Target, an Hpt domain-containing protein from Pontibacter: MHTDKEREEQDNTSAAQVQLKNVCDFAYIDRMSSGNKDFKKEIIKLYLQQVPEELLKLQTAIITGDKAGIKGIAHKLKSSVSLLGAESVATRLKALELLSASETVRTEDFLQIFKELEELNDRAIEEELLPLLYND

Starting nanobody, numbered sequentially rather than by an antibody scheme: QVQLVESGGGLVQAGGSLRLSCVVSGSNIRNYDVGWYRQAPGKQRELVAAIDILNNLKYVDSVKGRFTISKDNAKKTVYLQMNSLKPEDTADYFCNLGRRGRRDINVWGQGTQVTVSS

The two are predicted to dock like this:
């Protein structure tokens, strides 16, 4: 009886915590900046200025079947997201890069990974990056 | 679903002022680029002023120093203060929500008419 209740509460808590899990990990930036908040904000601003345009180029490369473009853009973006410790986004970029070498992969397979990446990136921007810029 | 409702337009003498409001329902506005566009009869819609998600401001040259865009995230409202109005400012004014890099996010209001008499 206690075990069943505790298991249910644990399961519910685990599901809620997974939905609230951060996309970014700022440990690297915090160490590099020695606690300088202005430096961290400038990195975030640069990310927000550049990455959305690169993601649009990546989406276009996927839609048009430009595998060299997919590889190059995904590779470049991995550096940007790794700086923010966004491993879940980096993993999807790595998957796109690897799949670009396949001759049998369909556009829909790229688009599914891109959609997951886009949702993670949107969540990072809305819930983590923008609040850091505005809520000092 | 996100909806935008503009208000504050009307007839005003040259040199006068108007304040346009755009009330957004169905979403907060913090996560969007917001802007005002205008379309005069027989012309293409043009950007007037915008605030991006980093709070950078942009104005078309013809309105710099006369118009001021602002927003209130708590009230979900975007404003356009229009001073020193000229007959050339006569147009339908439209509010827009968008997001750079997201072609599928592009929402328009129905517009509010501004008429500046000479």
């Amino acid at each position: 009886m206690h075990t069943d209740k505790e298991r249910e509460e644990q399961d519910n808590t685990s599901a809620a915590q997974v939905q609230l899990k951060n996309v970014c990990d700022f440990a690297y930036i915090d160490r590099m900046s020695s606690g300088n908040k202005d430096f961290k904000k400038e990195i975030i601003k640069l990310y927000l200025q550049q990455v959305p345009e690169e993601l649009l180029k990546l989406q276009t490369a996927i839609i048009t079947g430009d595998k060299a473009g997919i590889k190059g853009i995904a590779h470049k973006l991995k550096s940007s997201v790794s700086l923010l410790g966004a491993e879940s986004v980096a993993t999807r970029l790595k998957a796109l890069e690897l799949l670009s070498a396949s001759e049998t992969v369909r556009t829909e397979d790229f688009l599914q990974i891109f959609k997951e990446l886009e949702e993670l990136n949107d969540r990072a921007i809305e819930e983590e990056l923008l609040p850091l810029l505005y809520n000092d | 679903q996100v909806q935008l409702v503009e208000s504050g337009g009307g007839l005003v003498q040259a040199g006068g002022s108007l304040r346009l409001s755009c009330v957004v329902s169905g979403s907060n506005i913090r996560n969007y680029d917001v802007g005002w566009y205008r379309q005069a009869p027989g012309k293409q819609r043009e950007l007037v002023a915008a605030i991006d998600i980093l709070n950078n401001l942009k104005y078309v040259d013809s309105v710099k120093g006369r118009f001021t865009i602002s927003k209130d995230n708590a009230k979900k409202t975007v404003y356009l203060q229009m001073n020193s109005l000229k007959p050339e400012d006569t147009a339908d004014y439209f509010c827009n929500l968008g997001r750079r890099g997201r072609r599928d996010i592009n929402v328009w209001g129905q517009g509010t008419q501004v008429t500046v008499s000479s």

All structures and binding outcomes here are predictions from modeled interfaces, not measurements.

## Step 1: positions 31 and 55

The binder takes p.Asn31Ser/p.Asn55Thr. Asn31 in CDR1 rests against target Glu126, and Asn55 in CDR2 against target Tyr134. The pair is predicted to be beneficial and becomes the baseline. Ser31 and Thr55 keep the same partners, so the contacts do not explain the gain.

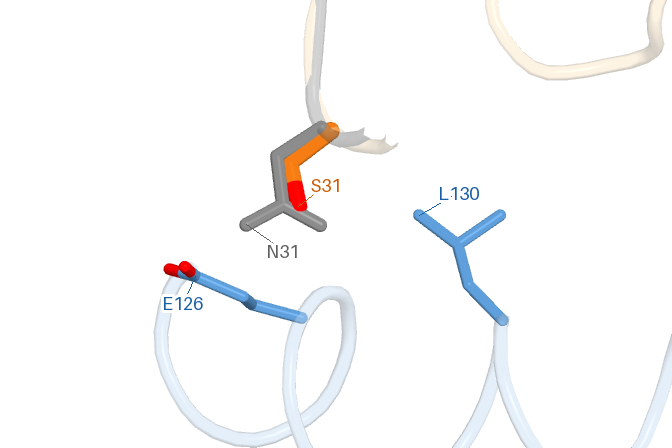
p.Asn31Ser beside target Glu126 and Leu130, with the old side chain gray, the new one orange and target residues blue. Dashes in these pictures mark polar contacts in a single prediction; the text goes by what most predictions agree on, which may be fewer bonds.

## Step 2: positions 28, 31 and 99

In p.Asn28Lys/p.Ser31Tyr/p.Arg99Tyr, all the outgoing residues face target acids: Asn28 hydrogen-bonds to Glu126, Ser31 packs against it, and Arg99 in CDR3 forms a salt bridge with Asp122. The set is computed to be strongly unfavorable and is dropped. No reliable binding mode emerges. Lost charge pairing and added bulk are both plausible causes.

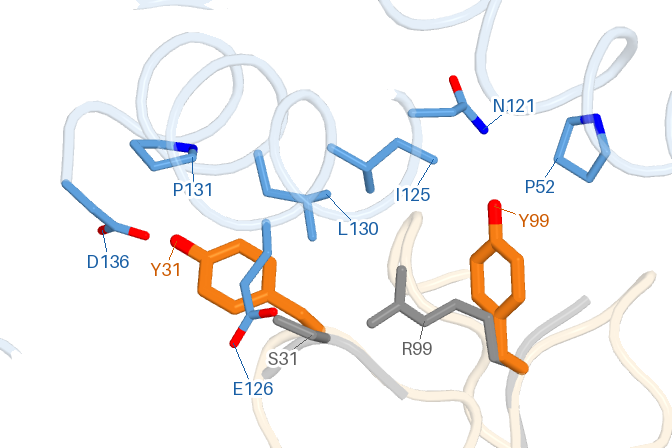
p.Ser31Tyr/p.Arg99Tyr near target Ile125, Glu126 and Leu130, overlaid on the earlier pose.

## Step 3: position 54

The mutation p.Leu54Phe replaces a CDR2 leucine that contacts target Leu48 and Gln49 and hydrogen-bonds through its backbone to Tyr134. It is predicted to be neutral, so Leu54 stays. The ring keeps the packing but not the hydrogen bond. Binder Arg99 gains packing with target Asp122 while Ser31 leaves target Glu126, perhaps an even trade.

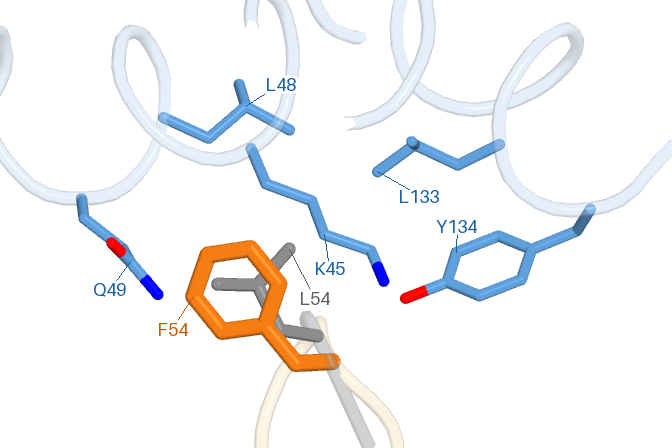
p.Leu54Phe among target Lys45, Leu48, Gln49, Leu133 and Tyr134.

## Step 4: positions 31 and 103

Next comes p.Ser31Tyr/p.Arg103Pro. Ser31 touches target Glu126, while Arg103 in CDR3 lies against target Leu56 and hydrogen-bonds to Gln59 and Thr60. By the model, this variant is far less likely to bind, and it is discarded. Its placement is uncertain, and this step alone cannot separate the mutations.

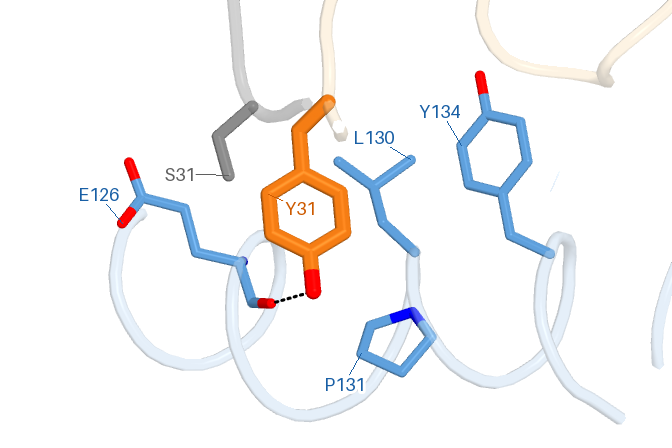
p.Ser31Tyr near target Glu126, Leu130, Pro131 and Tyr134.

## Step 5: position 103

Here p.Arg103Pro stands alone, replacing the arginine that meets target Leu56, Gln59 and Thr60. The change is computed to be favorable and joins the baseline. Pro103 gives up the hydrogen bonds but stays against Leu56, and binder Arg100 now contacts target Glu53 and hydrogen-bonds to the Gln49 backbone. Proline may stiffen CDR3 in a useful shape while offering the leucine a nonpolar partner. The result also implicates Tyr31 in step 4.

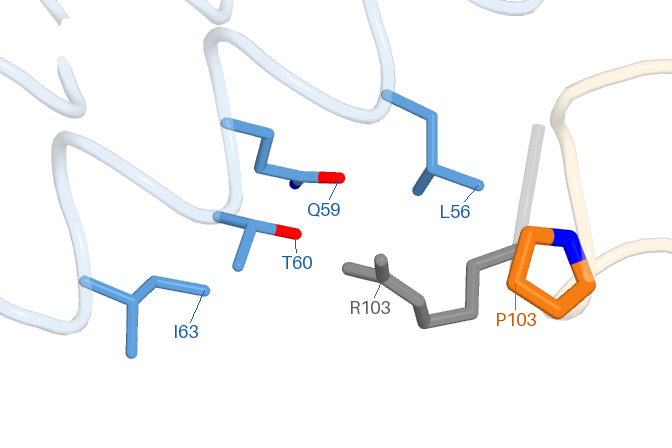
p.Arg103Pro beside target Leu56, Gln59, Thr60 and Ile63.

## Step 6: positions 101 and 103

With p.Gly101Asp/p.Pro103Arg, CDR3 exchanges a glycine that grazes target Pro52, Glu53 and Leu56, and the proline against Leu56. The combination is predicted to be highly deleterious and is not kept. Asp101 contacts target Pro52 and Leu55 but sits near the like charge of Asp122. Arg103 touches target Leu56 and hydrogen-bonds to Thr60, while Arg100 loses its recent contacts. Repulsion probably compounds the loss of proline.

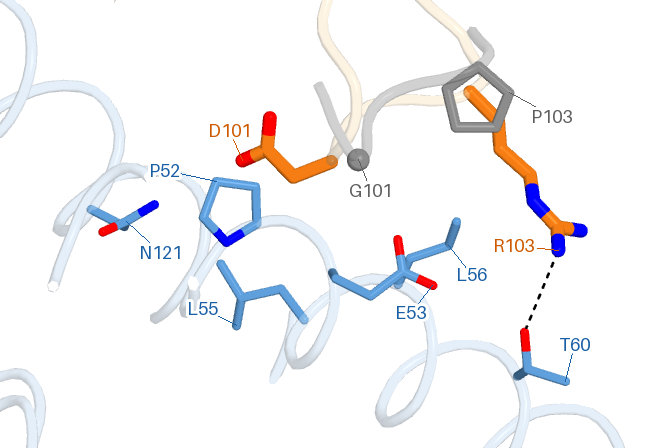
p.Gly101Asp/p.Pro103Arg near target Pro52, Leu55, Leu56 and Thr60.

## Step 7: position 101

The mutation p.Gly101Asn puts an uncharged side chain where glycine skims target Pro52, Glu53 and Leu56. The model makes this variant much less likely to bind, so Gly101 remains. No dependable pose is found. Charge therefore seems only part of the problem at 101: the loop may need glycine's small size or backbone freedom.

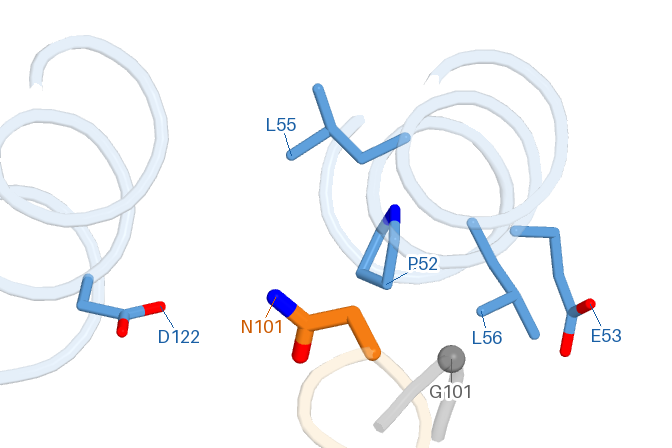
p.Gly101Asn near target Pro52, Glu53, Leu55, Leu56 and Asp122.

## Step 8: positions 54 and 100

Before p.Leu54Ser/p.Arg100Phe, Leu54 lies across target Lys45, Leu48 and Gln49, and Arg100 touches target Glu53 and hydrogen-bonds to the Gln49 backbone. This pair is computed to be very unfavorable, leaving the baseline unchanged. The model cannot place the binder with confidence. Serine offers little nonpolar surface and phenylalanine lacks arginine's charge and hydrogen-bond donors, so either could be responsible.

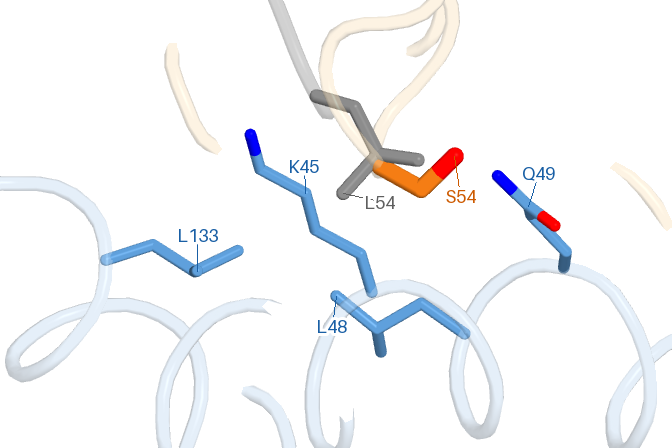
p.Leu54Ser facing target Lys45, Leu48, Gln49 and Leu133.

## Step 9: positions 30, 54 and 105

The mutations p.Arg30Tyr/p.Leu54Phe/p.Ile105Leu span all three CDRs. Arg30 contacts target Tyr134, Leu54 covers target Lys45, Leu48 and Gln49, and Ile105 has no steady partner. Together they are predicted to be beneficial, and all are carried forward.

Tyr30 packs against target Glu126, Leu130 and Tyr134, hydrogen-bonds to the Glu126 backbone, and uses its own backbone to bond with Tyr134. Phe54 extends the leucine's contacts to target Leu133. Leu105 makes no lasting contact, and Thr55 leaves target Tyr134. The rings plausibly cover this largely nonpolar patch better. Phe54 alone was neutral on an earlier baseline, which makes Tyr30 an attractive explanation, though no variant isolates it.

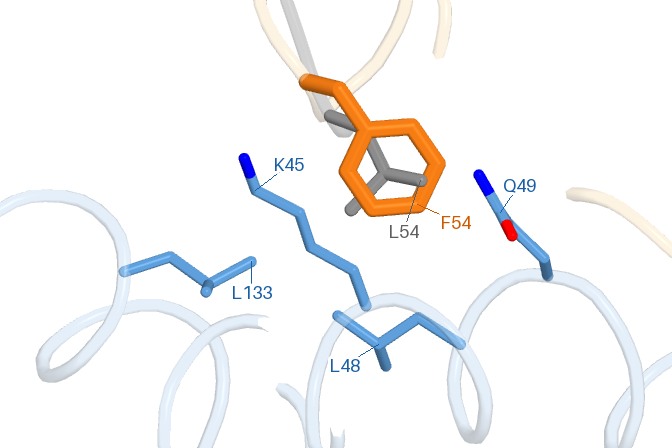
p.Leu54Phe against target Lys45, Leu48, Gln49 and Leu133.

## Step 10: positions 54, 99 and 100

In p.Phe54Arg/p.Arg99Ala/p.Arg100His, Phe54 starts against target Lys45, Leu48, Gln49 and Leu133. Arg99 now pairs with target Glu126, and Arg100 only brushes target Leu48, Gln49 and Pro52. The trio is predicted to be severely deleterious and is set aside, with no trustworthy pose. A positive charge near target Lys45 and the loss of a salt bridge could each contribute.

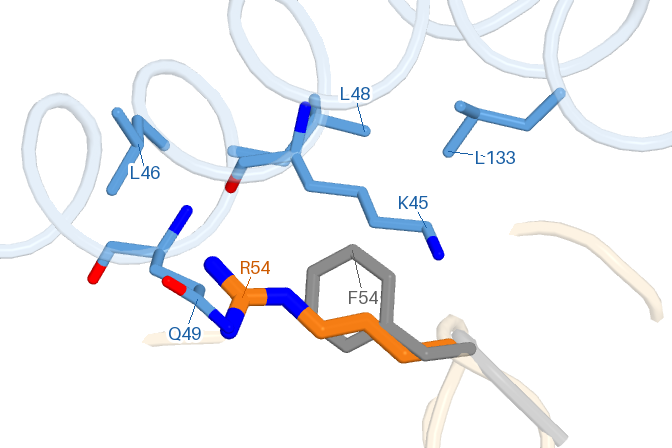
p.Phe54Arg near target Lys45, Leu48, Gln49 and Leu133, overlaid on the earlier pose.

## Step 11: positions 31, 98 and 105

The set p.Ser31Asn/p.Gly98Arg/p.Leu105Ile alters a serine in light contact with target Glu126 and Leu130, plus CDR3 residues with no steady partners. It is computed to be unfavorable, and the baseline holds. Asn31 packs against target Ile125, Glu126 and Leu130, binder Lys71 gains a hydrogen bond to target Tyr134, and Arg98 and Ile105 remain unengaged. However, Tyr30 loses its Glu126 contacts and its backbone bond to Tyr134, which may outweigh those additions.

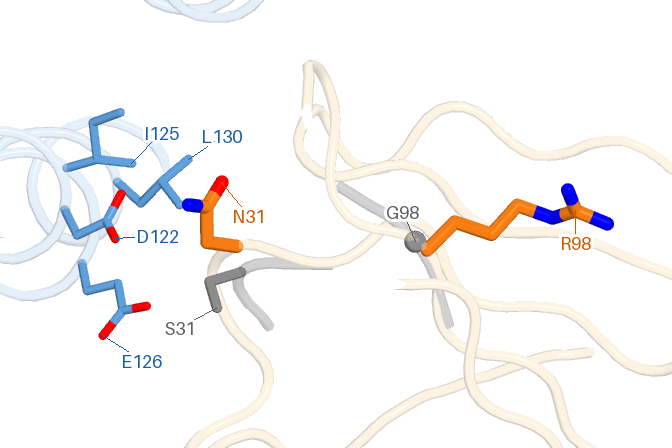
p.Ser31Asn/p.Gly98Arg near target Asp122, Ile125, Glu126 and Leu130.

## Step 12: positions 53, 99 and 103

Next is p.Ile53Leu/p.Arg99Thr/p.Pro103Arg. Ile53 in CDR2 packs against target Leu48 and Leu130, with its backbone hydrogen-bonded to Tyr134. Arg99 pairs with target Glu126, and Pro103 meets target Leu56. The variant is far less likely to bind, by the model, and is dropped. Its pose is unresolved. Removing both the salt bridge and the proline could suffice, so Leu53 cannot be judged separately.

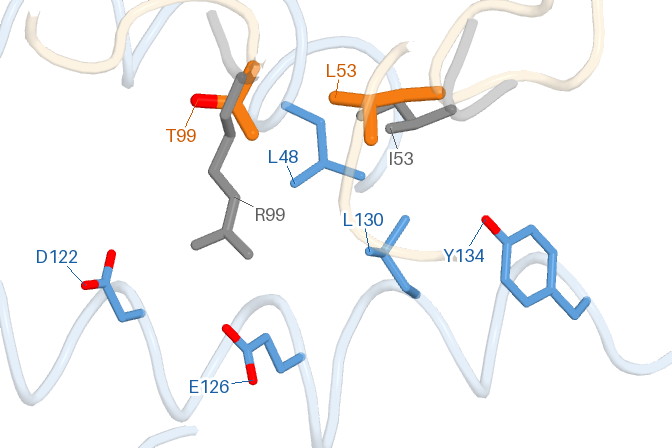
p.Ile53Leu/p.Arg99Thr near target Leu48, Asp122, Glu126 and Leu130, overlaid on the earlier pose.

## Step 13: position 102

The mutation p.Arg102His replaces a CDR3 arginine that lies along target Glu118 and forms salt bridges with it and Asp122. The effect is predicted to be strongly deleterious, so Arg102 stays. No convincing complex results. Histidine is shorter and mostly uncharged at neutral pH, and probably cannot bridge these acids.

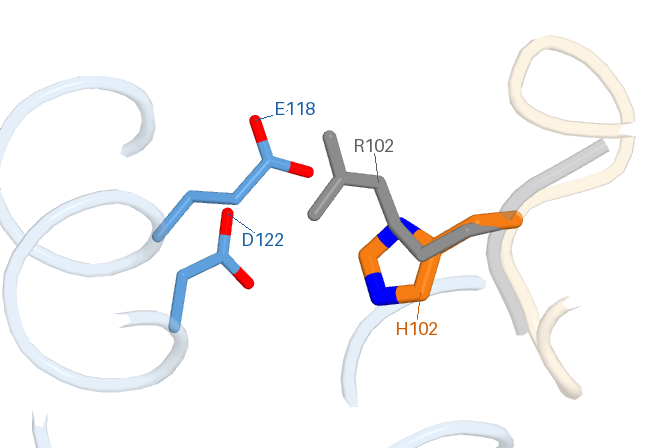
p.Arg102His near target Glu118 and Asp122, overlaid on the earlier pose.

## Step 14: positions 31 and 100

Both sites in p.Ser31Gly/p.Arg100Ile make only glancing contacts, Ser31 with target Glu126 and Leu130, and Arg100 with target Leu48, Gln49 and Pro52. The pair is computed to be highly unfavorable and is not retained. The pose is uncertain, and such light contacts do not explain the loss. Altered loop shape or reduced positive charge might.

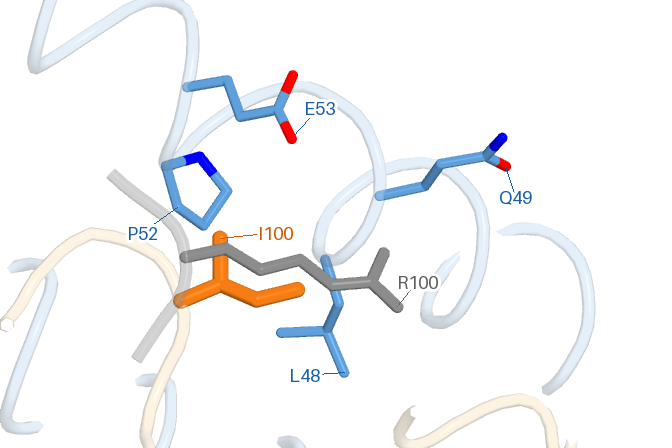
p.Arg100Ile near target Leu48, Gln49, Pro52 and Glu53.

## Step 15: positions 53 and 100

With p.Ile53Phe/p.Arg100His, rings replace the isoleucine that meets target Leu48, Leu130 and Tyr134 and the arginine that skims target Leu48, Gln49 and Pro52. By the model, the binder is much less likely to bind, and neither mutation is kept. It has no well-defined placement. Phe53 may crowd the target leucines, but the loss of Arg100 is also suspect.

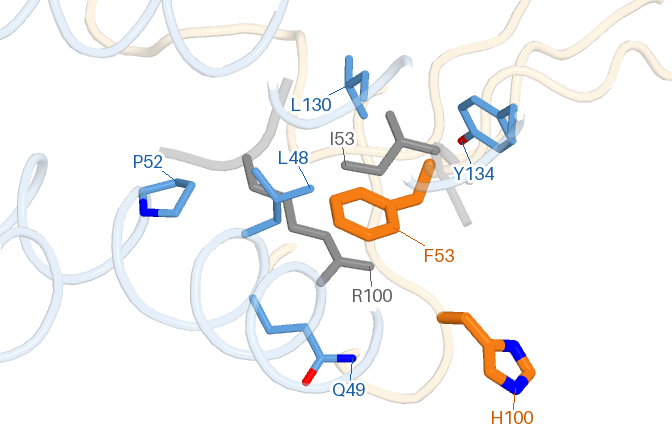
p.Ile53Phe/p.Arg100His near target Leu48, Gln49, Pro52, Leu130 and Tyr134.

## Step 16: positions 28 and 101

The pair p.Asn28Phe/p.Gly101Tyr enlarges residues that lightly touch the target, Asn28 at Glu126 and Gly101 at Pro52, Glu53 and Leu56. It is predicted to be very deleterious and is discarded. No reliable pose appears. The result fits a need for glycine at 101, although Phe28 may contribute.

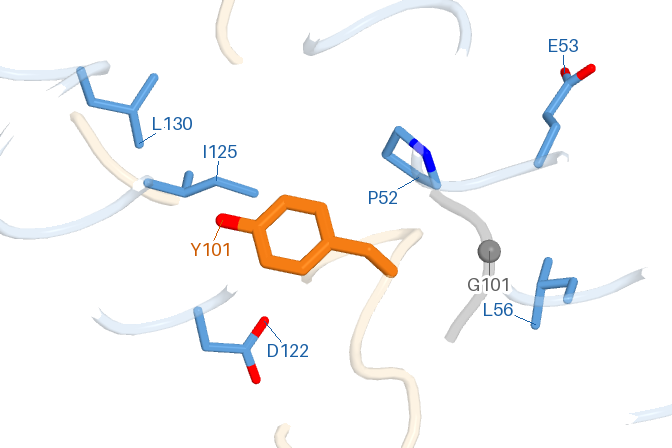
p.Gly101Tyr near target Pro52, Glu53, Leu56, Asp122 and Ile125.

## Step 17: position 31

On its own, p.Ser31Val changes the serine grazing target Glu126 and Leu130. Valine is computed to be strongly unfavorable, so Ser31 remains. The binder shifts, bringing Val31 against target Pro52. Tyr30 stops packing against target Glu126, and both Tyr30 and Ile53 lose their backbone bonds to target Tyr134. A branched, nonpolar side chain here seems incompatible with the way its neighbors sit.

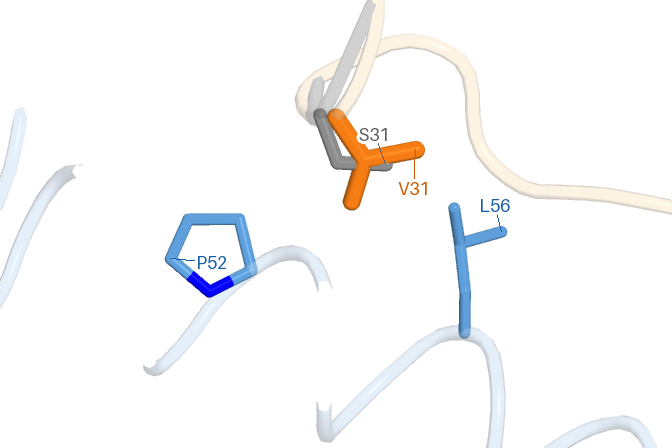
p.Ser31Val near target Pro52 and Leu56, with the old binder overlaid on the new pose.

## Step 18: position 54

The mutation p.Phe54Tyr adds a hydroxyl to the ring lying against target Lys45, Leu48, Gln49 and Leu133. It is predicted to be highly deleterious, and Phe54 is retained. Tyr54 hydrogen-bonds to the Lys45 backbone and keeps the other packing, but loses Gln49. The hydroxyl may be costly to bury or may displace the ring, though the contacts hardly account for so large a loss.

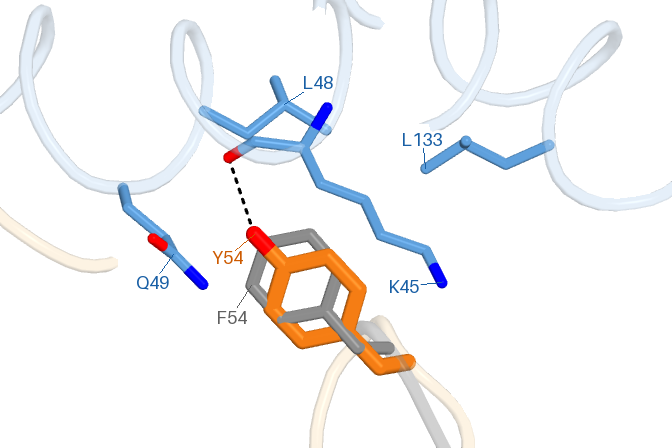
p.Phe54Tyr among target Lys45, Leu48, Gln49 and Leu133.

## The resulting design

The best design is the step 9 baseline, p.Arg30Tyr/p.Asn31Ser/p.Leu54Phe/p.Asn55Thr/p.Arg103Pro/p.Ile105Leu. It has a confidently modeled interface and is far more likely to bind than the starting nanobody, by the model.

Its sequence: QVQLVESGGGLVQAGGSLRLSCVVSGSNIYSYDVGWYRQAPGKQRELVAAIDIFTNLKYVDSVKGRFTISKDNAKKTVYLQMNSLKPEDTADYFCNLGRRGRPDLNVWGQGTQVTVSS

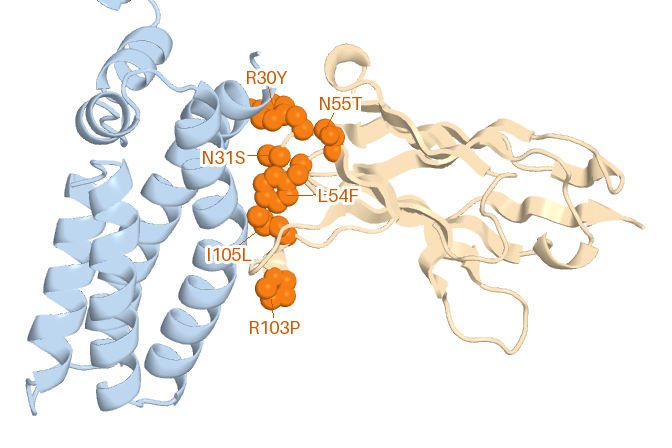
The final complex, target pale blue and binder pale orange, with side chains that differ from the start as orange spheres.

## What the predictions favor

On this helical surface, the predictions favor nonpolar packing from CDR1 and CDR2 combined with positive charge from CDR3. Binder Tyr30, Ile53 and Phe54 cover the patch around target Leu48, Leu130, Leu133 and Tyr134, with Tyr30 and Ile53 also bonding to Tyr134 through their backbones. Position 54 suits phenylalanine or leucine, but not tyrosine.

Binder Arg102 pairs with target Glu118 and Asp122, and Arg99 with target Glu126. The case for Arg102 is direct. Arg99 and Arg100 are worth keeping, although they were only replaced alongside other mutations. Against target Leu56, proline is favored over arginine at binder position 103.

The predictions also favor keeping the binder's Ser31 and Gly101, despite their light contacts. They argue against valine or tyrosine at 31, added side chains at 101, negative charge near target Asp122, and new contacts that come at the expense of Tyr30.